Scientist: The target is peroxiredoxin from Methylacidiphilum: MIKILTFILTVSRQSSRYQQFLEKLFFYHNQGYQIYIFCLDEGVKEIESLATLAEGVHVLGCAYANQARSLPVIEKATYGGLGLLADLIFGSDLIMAF

The starting nanobody, numbered sequentially rather than by an antibody scheme, is: QVQLQESGGGSVQAGGSLTLSCAASGYTFSLYAMGWFRQAPGKENEGVAAISATGVLTTYADSVKGRFTISRDNAKDTVYLRMNSLKPEDTAIYYCASGRGRLNLIRGLDYWGQGTQVTVSS

A model of the two together, with the target as the first chain:
């Protein structure tokens, strides 16, 4: 069975934690994890760049945070709220937050 | 009185396609993960595909990756399995099942359908 990892991303690339996130992302992607990235707060700023990053990397975002920042809706990303996040948390094998 | 009813099974030649449906009733479908399982004669039941409650997470058995697609419509309380590039090895009774918990199909399957036959001939 393929392992599922969900990242909860709250920061943009302006934060030093963004580089730590990228290091973990590439590490687990190289290990064959099916990866989901749920972006909220400042993390929604990164949806567009992350949505085209690699095969096997799925990007989601907090609809409220995205709208509050007047950011475009990216066709390849999935948008929702707490129900979507809960679904990811309950369904995944591993969760990491940044 | 939870009920899961599969439909869409039948006979098809190798290389063909079928779409299975599973209609659910008697519970809050949108809060449950759904799975498709199959059992060939003389073999153990095996997981084929699973989908989370919102539909955002999906997993597949290695034997069907790239050929089968699971999806759901929570407004219609229905889960689907689109099966392309069918092989004789896909011949089995296909069951839908409903449960809660992790998507990798190791626990939490509370309800099962009665099954629908899929036969793939050479």
């Amino acid at each position: 069975m393929i392992k599922i990892l969900t990242f909860i991303l709250t920061v943009s690339r302006q934060s030093s934690r963004y580089q730590q996130f990228l290091e973990k992302l590439f590490f687990y992607h190289n290990q064959g994890y099916q990866i989901y990235i749920f972006c909220l707060d400042e993390g929604v700023k990164e949806i567009e760049s992350l949505a085209t990053l690699a095969e096997g990397v799925h990007v989601l975002g907090c609809a409220y945070a995205n709208q509050a920042r007047s950011l475009p809706v990216i066709e390849k990303a999935t948008y929702g709220g707490l129900g979507l996040l809960a679904d990811l948390i309950f369904g995944s094998d591993l969760i990491m937050a940044f | 009185q939870v009920q899961l009813q599969e439909s869409g099974g039948g006979s098809v030649q190798a290389g063909g396609s079928l779409t299975l449906s599973c209609a659910a009733s008697g519970y809050t479908f949108s809060l449950y993960a759904m799975g498709w399982f199959r059992q060939a004669p003389g073999k153990e039941n095996e997981g084929v595909a699973a989908i989370s409650a919102t539909g955002v997470l999906t997993t597949y058995a290695d034997s069907v990756k790239g050929r089968f697609t699971i999806s759901r419509d929570n407004a219609k309380d229905t889960v689907y399995l689109r099966m392309n590039s069918l092989k004789p090895e896909d011949t089995a009774i296909y069951y839908c099942a409903s449960g809660r918990g992790r998507l990798n199909l190791i626990r939490g399957l509370d309800y099962w359908g009665q099954g629908t036959q899929v036969t793939v001939s050479s």

Colleague: Every structure and change in binding here is a prediction, not a measurement.

Scientist: Binder Gly55, in CDR2, only grazes target Asp87. What does Gly55→Arg do?

Colleague: It is predicted to weaken binding greatly, so the starting design remains the incumbent. No reliable pose emerges. Perhaps the loop needs a backbone shape that glycine adopts easily, or lacks room for arginine.

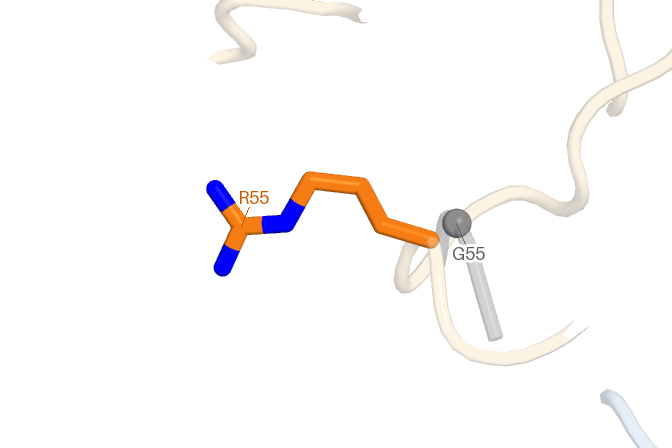
Gly55→Arg, with the old side chain gray and the new one orange; target residues, blue in these close-ups, are too distant to appear here. Throughout, dashed lines are the polar contacts of just the one model drawn; the text goes by what most predictions agree on, which may be fewer bonds.

Scientist: Binder Ala53 and Thr54 both hydrogen-bond to target Asp87 through their backbones, and the threonine adds packing and a side-chain hydrogen bond. What about Ala53→Lys/Thr54→Asn?

Colleague: Predicted affinity falls sharply, and the complex cannot be modelled with confidence. The mutations may disturb the hydrogen bonds around that carboxylate, though neither can be blamed individually.

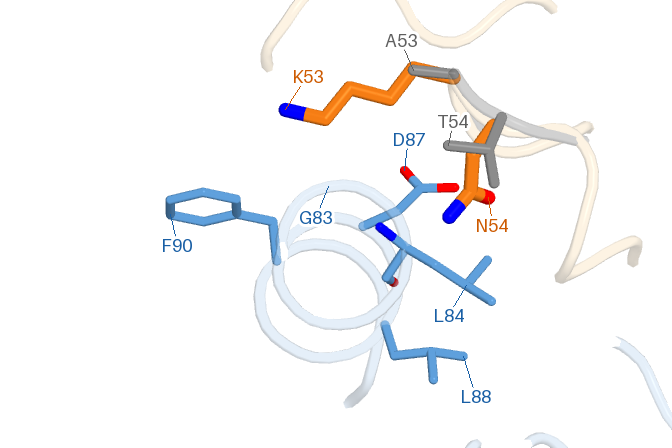
Ala53→Lys/Thr54→Asn overlaid on the incumbent's pose, with target Leu84, Asp87 and Leu88.

Scientist: Take Ser52→Gln/Thr58→Leu/Leu105→Tyr. The serine hydrogen-bonds to target Asp87, the threonine's backbone bonds to target Gln34, and the leucine, in CDR3, has no lasting contact.

Colleague: The predicted effect is positive, and this design becomes the incumbent. Gln52 bonds to the backbone of target Asp87 and rests against Asp87 and Gly91. Leu58 makes backbone bonds to target Gln34 and Tyr36, while Tyr105 just brushes target Asp93. Binder Ala50 and Thr59 gain contacts at the target's N-terminus, though binder Asn104 loses its bond to Ile2 there. Glutamine's longer reach plausibly helps, but this design alone cannot apportion credit.

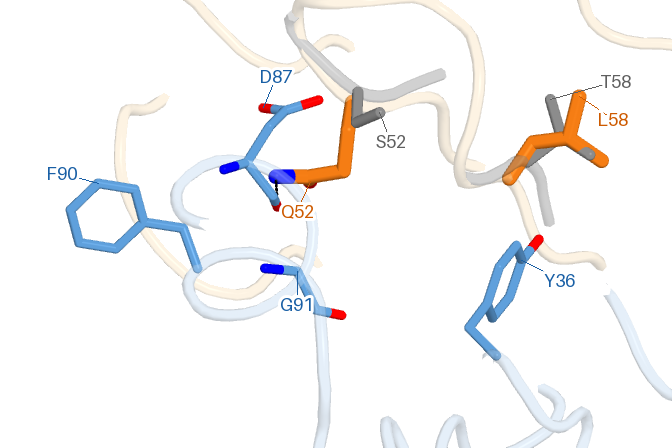
Ser52→Gln/Thr58→Leu, with target Tyr36, Asp87, Phe90 and Gly91.

Scientist: What if that tyrosine brushing target Asp93 changes again, with Tyr105→Asn?

Colleague: The design is predicted to bind more tightly and takes over as incumbent. Asn105 makes no steady contact, but its neighbor Asn104 regains the bond to target Ile2's backbone and packs against target Asp93. A smaller residue may let that neighbor settle into place.

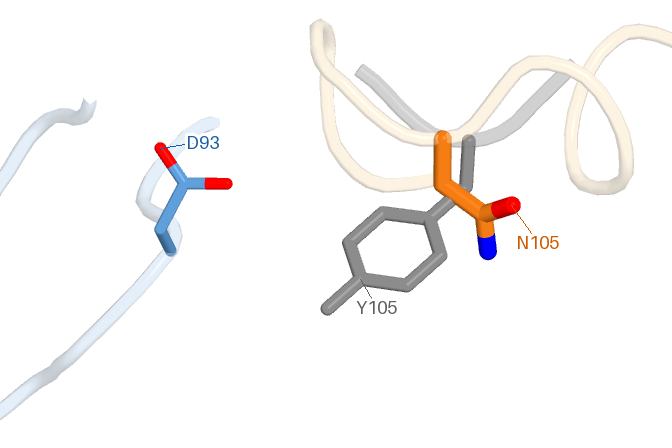
Tyr105→Asn, with target Asp93.

Scientist: Neither binder Leu31 in CDR1 nor Leu109 in CDR3 consistently touches the target. How does Leu31→Thr/Leu109→Phe fare?

Colleague: Predicted affinity rises substantially, and both mutations are carried forward. Neither new residue has a steady contact either, although binder Leu103 now lies against target Gly91. The contacts hardly explain so large a gain; an indirect effect on loop shape is possible.

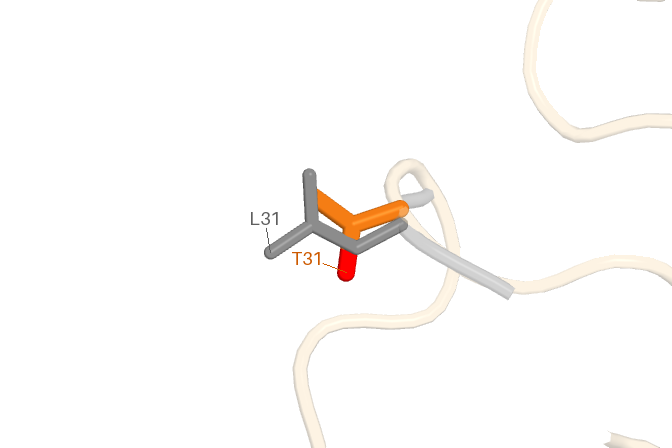
Leu31→Thr, with no target residue near enough to draw.

Scientist: Binder Ala50 rests on target Met1. Binder Asn104 hydrogen-bonds to target Asp93 and the backbones of Met1 and Ile2, and packs against Met1 and Asp93. What happens with Ala50→Leu/Asn104→Ser?

Colleague: That is computed to be highly unfavorable, so the incumbent stays. Neither new residue holds a target contact, and binder Gln52 loses its bond to target Asp87. Serine is probably too short to bridge asparagine's partners, though the bulkier leucine could also contribute.

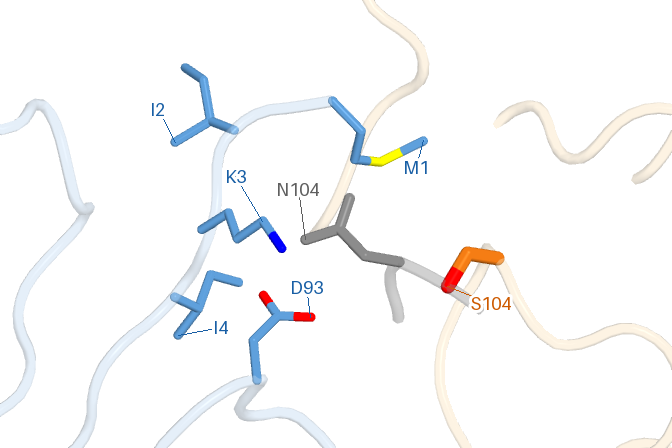
Asn104→Ser, with target Met1, Ile2, Lys3, Ile4 and Asp93.

Scientist: And Leu57→Gly/Leu58→Pro? Leu57 sits among target Ile4, Tyr36, Leu88 and Gly91, and Leu58 has those backbone bonds to target Gln34 and Tyr36.

Colleague: The predicted effect is strongly negative, with no dependable pose. Glycine removes a hydrophobic side chain, while proline removes a backbone hydrogen-bond donor. Either could undermine this stretch of the interface.

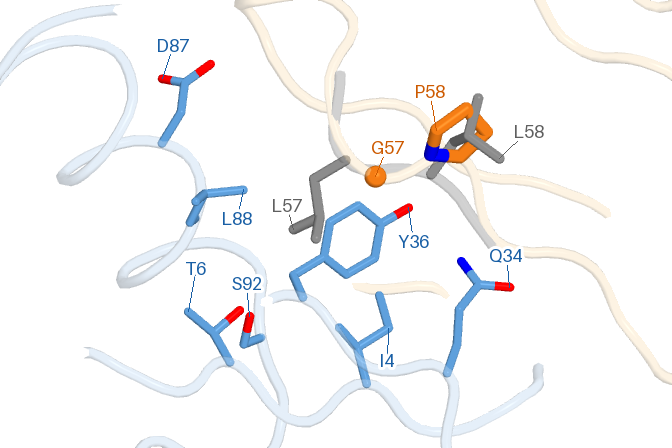
Leu57→Gly/Leu58→Pro overlaid on the incumbent's pose, with target Ile4, Gln34, Tyr36 and Leu88.

Scientist: Binder Thr54 packs against target Asp87 and bonds to it through both backbone and hydroxyl. What does Thr54→Arg give?

Colleague: It is predicted to weaken binding. Arginine keeps the backbone bond, forms a salt bridge with target Asp87 and reaches target Gly83 and Leu84. However, binder Gln52 and Ala53 lose their hydrogen bonds to that aspartate. The new charge pair apparently fails to repay the disruption of the arrangement around the compact threonine.

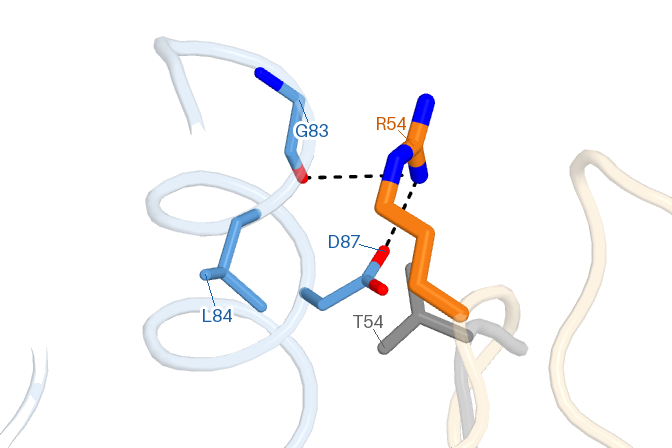
Thr54→Arg, with target Gly83, Leu84 and Asp87.

Scientist: Consider Thr59→Ser. The threonine touches target Met1 and Ile4 and hydrogen-bonds to the backbone of target Ile2.

Colleague: Predicted affinity falls, so threonine stays. Serine preserves the hydrogen bond and the Ile4 contact but no longer packs against Met1. That suggests threonine's methyl group supplies useful nonpolar contact alongside its hydroxyl.

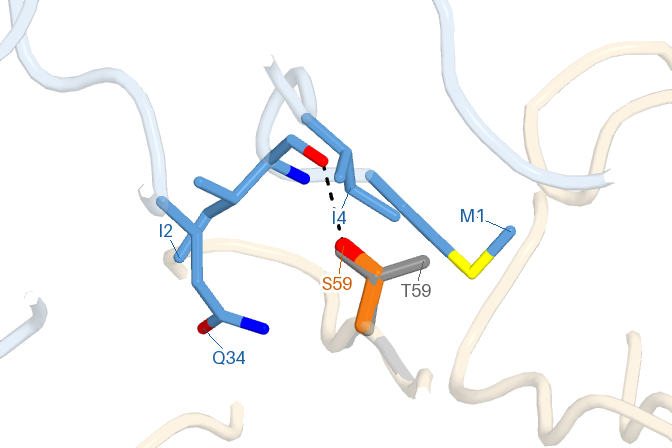
Thr59→Ser, with target Met1, Ile2, Ile4 and Gln34.

Scientist: What about Val56→Ile/Arg102→Ser/Leu103→Ile? The valine contacts target Leu84 and the arginine target Ser92, while the leucine packs against target Gly91 and shares a backbone hydrogen bond with it.

Colleague: This design is predicted to bind more weakly than the incumbent. Ile56 still meets target Leu84, but Ser102 only skims target Phe90 through Asp93, and Ile103 trades its Gly91 contacts for target Ile4. A looser CDR3 grip is a reasonable explanation, though the mutations are not separated here.

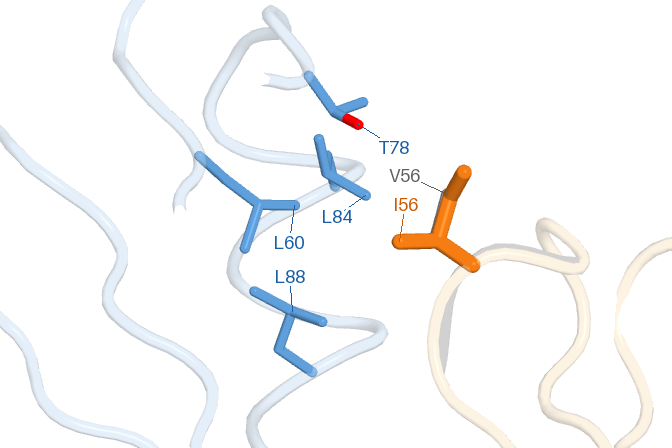
Val56→Ile, with target Leu60, Thr78, Leu84 and Leu88.

Scientist: Binder Asn104 links target Met1, Ile2 and Asp93 by hydrogen bonds. How does Asn104→Lys compare?

Colleague: It is computed to be very unfavorable. Lysine forms a salt bridge with Asp93 and still touches Met1, but the bonds to the target's N-terminal backbone disappear. Binder Gln52 and Leu58 also lose hydrogen bonds. The site seems to suit an amide, which both donates and accepts hydrogen bonds, better than a long cation.

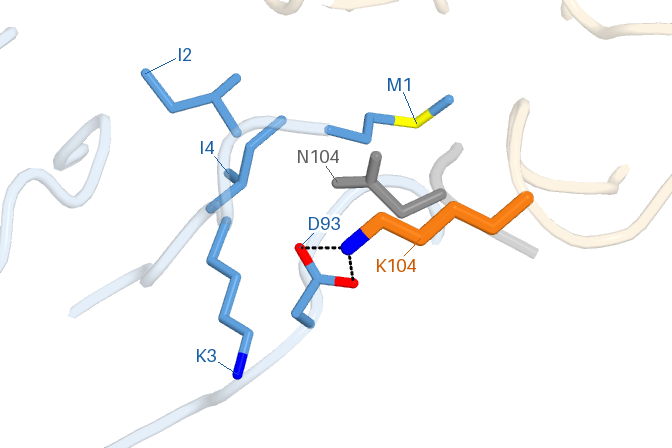
Asn104→Lys, with target Met1, Ile2, Lys3, Ile4 and Asp93.

Scientist: Suppose the mutations are Leu57→Tyr/Leu103→Tyr. Both leucines touch target Gly91, and the first also meets target Ile4, Tyr36 and Leu88.

Colleague: Predicted affinity falls steeply, and there is no trustworthy pose to inspect. The larger, more polar rings may not fit where the leucines sit, but which position matters more is unclear.

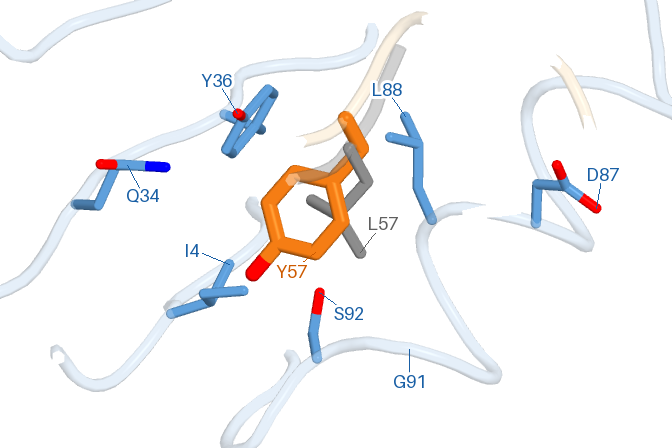
Leu57→Tyr overlaid on the incumbent's pose, with target Ile4, Tyr36, Leu88 and Gly91.

Scientist: And Leu57→Ile alone, against that same patch of the target?

Colleague: It is predicted to weaken binding markedly. Isoleucine touches the same residues, so its own contacts do not explain the result. Elsewhere, binder Ala50 leaves target Met1, and binder Gln52 and Leu58 lose bonds to target Asp87 and Tyr36, respectively. Branching closer to the backbone may shift CDR2, which would mean shape matters here as well as hydrophobicity.

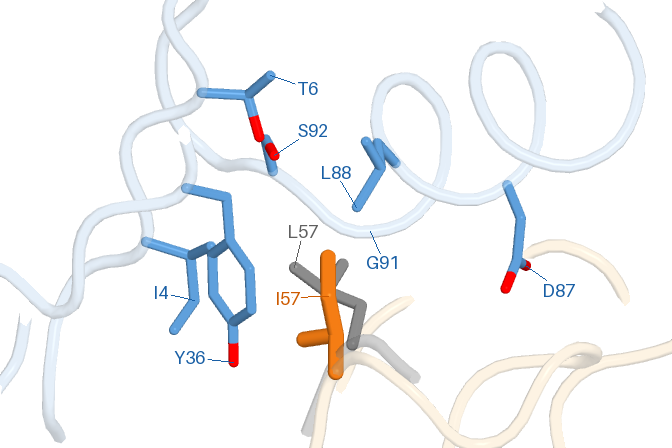
Leu57→Ile, with target Ile4, Tyr36, Leu88 and Gly91.

Scientist: What comes of Gln52→Arg/Gly101→Ser/Arg102→Asn? The glutamine engages target Asp87 and Gly91, the glycine grazes target Phe90, and the arginine lies against target Ser92.

Colleague: The predicted effect is large and negative, and the binder's placement is uncertain. Arginine might crowd the glutamine's site, or the other mutations might reshape CDR3; without reliable contacts, both are guesses.

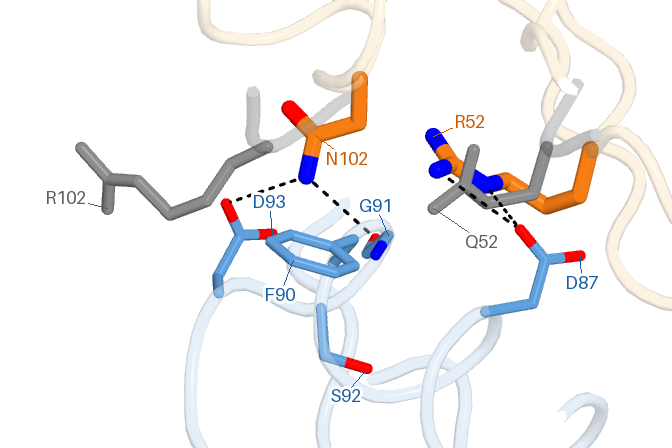
Gln52→Arg/Arg102→Asn, with target Asp87, Phe90, Gly91, Ser92 and Asp93.

Scientist: How about Gly101→Asp alone, at that glancing contact with target Phe90?

Colleague: The design is predicted to bind far more weakly. Aspartate also just grazes Phe90. Binder Arg102 gains a salt bridge to target Asp93, but binder Ala50, Gln52 and Leu58 all lose contacts. Accommodating a charged side chain here may pull the binder out of its preferred alignment.

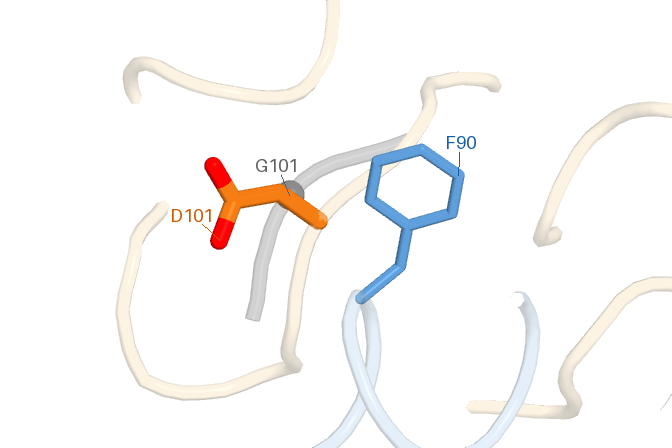
Gly101→Asp, with target Phe90.

Scientist: Gln52→Ser restores the starting residue. The glutamine bonds to target Asp87's backbone and packs against Asp87 and Gly91. What is the effect?

Colleague: The reversal is computed to be unfavorable, so glutamine stays. Serine hydrogen-bonds to Asp87 but lacks the packing and the bond to its backbone. This isolates a benefit from glutamine, probably because it reaches farther along the target helix.

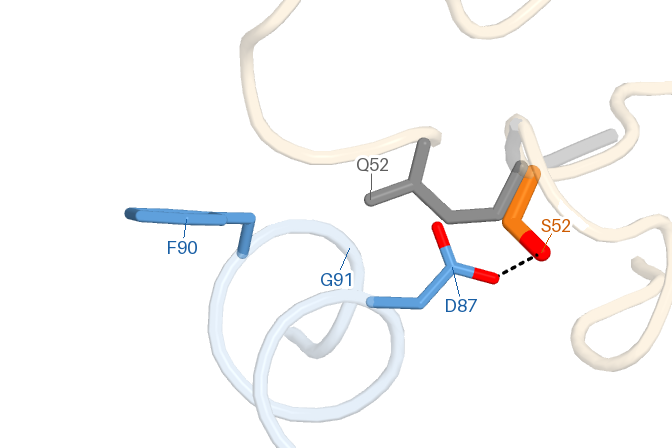
Gln52→Ser, with target Asp87, Phe90 and Gly91.

Scientist: And Val56→Ile/Gly101→Ala/Arg102→Lys? The valine meets target Leu84, the glycine skims target Phe90, and the arginine contacts target Ser92.

Colleague: Predicted binding is essentially unchanged, and the incumbent is kept. The new residues preserve those contacts, while Ile56 adds a backbone bond to target Tyr36 and Lys102 adds one to target Phe90. These conservative changes seem tolerated together, but extra hydrogen bonds need not bring a net gain.

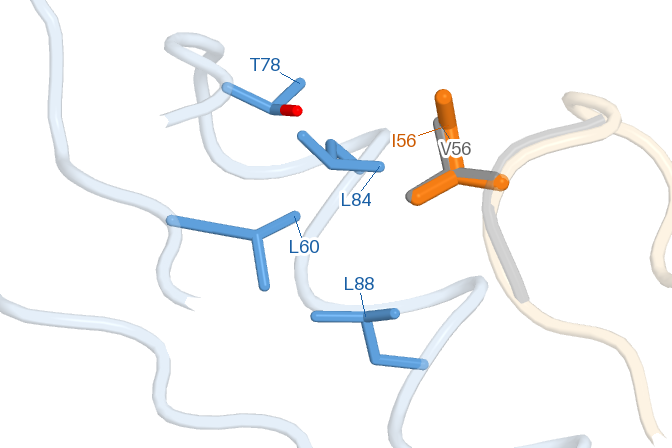
Val56→Ile, with target Leu60, Thr78, Leu84 and Leu88.

Scientist: Which design comes out best overall?

Colleague: The one carrying Leu31→Thr/Ser52→Gln/Thr58→Leu/Leu105→Asn/Leu109→Phe. It is predicted to bind far more tightly than the start, with a confidently modelled interface. Its sequence is: QVQLQESGGGSVQAGGSLTLSCAASGYTFSTYAMGWFRQAPGKENEGVAAIQATGVLLTYADSVKGRFTISRDNAKDTVYLRMNSLKPEDTAIYYCASGRGRLNNIRGFDYWGQGTQVTVSS

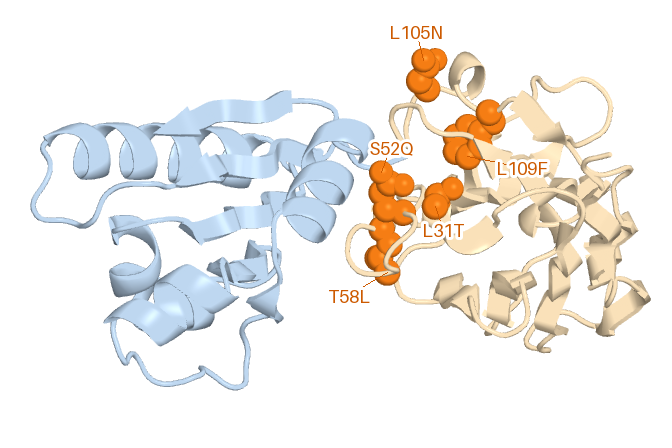
The whole final complex, with the target pale blue, the binder pale orange and side chains that differ from the start as orange spheres.

Scientist: So what does this target want from a binder?

Colleague: The predictions favor a closely fitted CDR2. Binder Gln52, the Ala53 backbone and the small hydroxyl-bearing Thr54 hold target Asp87, with glycine beside them at 55. Leucine at 57 fits against target Ile4, Tyr36, Leu88 and Gly91, and the backbone at 58 bonds to target Gln34 and Tyr36.

At the target's N-terminus, they favor threonine's hydroxyl and methyl at binder position 59 and asparagine's amide at 104, which also reaches target Asp93. Binder framework residues Tyr60, Asp62 and Lys65 contact target Ile2, while binder Leu103 holds target Gly91. Away from direct contact, binder Asn105 and the Thr31 and Phe109 pair are favored, and conservative changes at 56, 101 and 102 appear acceptable in combination.

The predictions argue against arginine at binder positions 54 and 55, aspartate at 101, and replacing Leu57, even with its isomer. They also disfavor gaining a salt bridge to target Asp87 or Asp93 at the cost of the surrounding hydrogen bonds.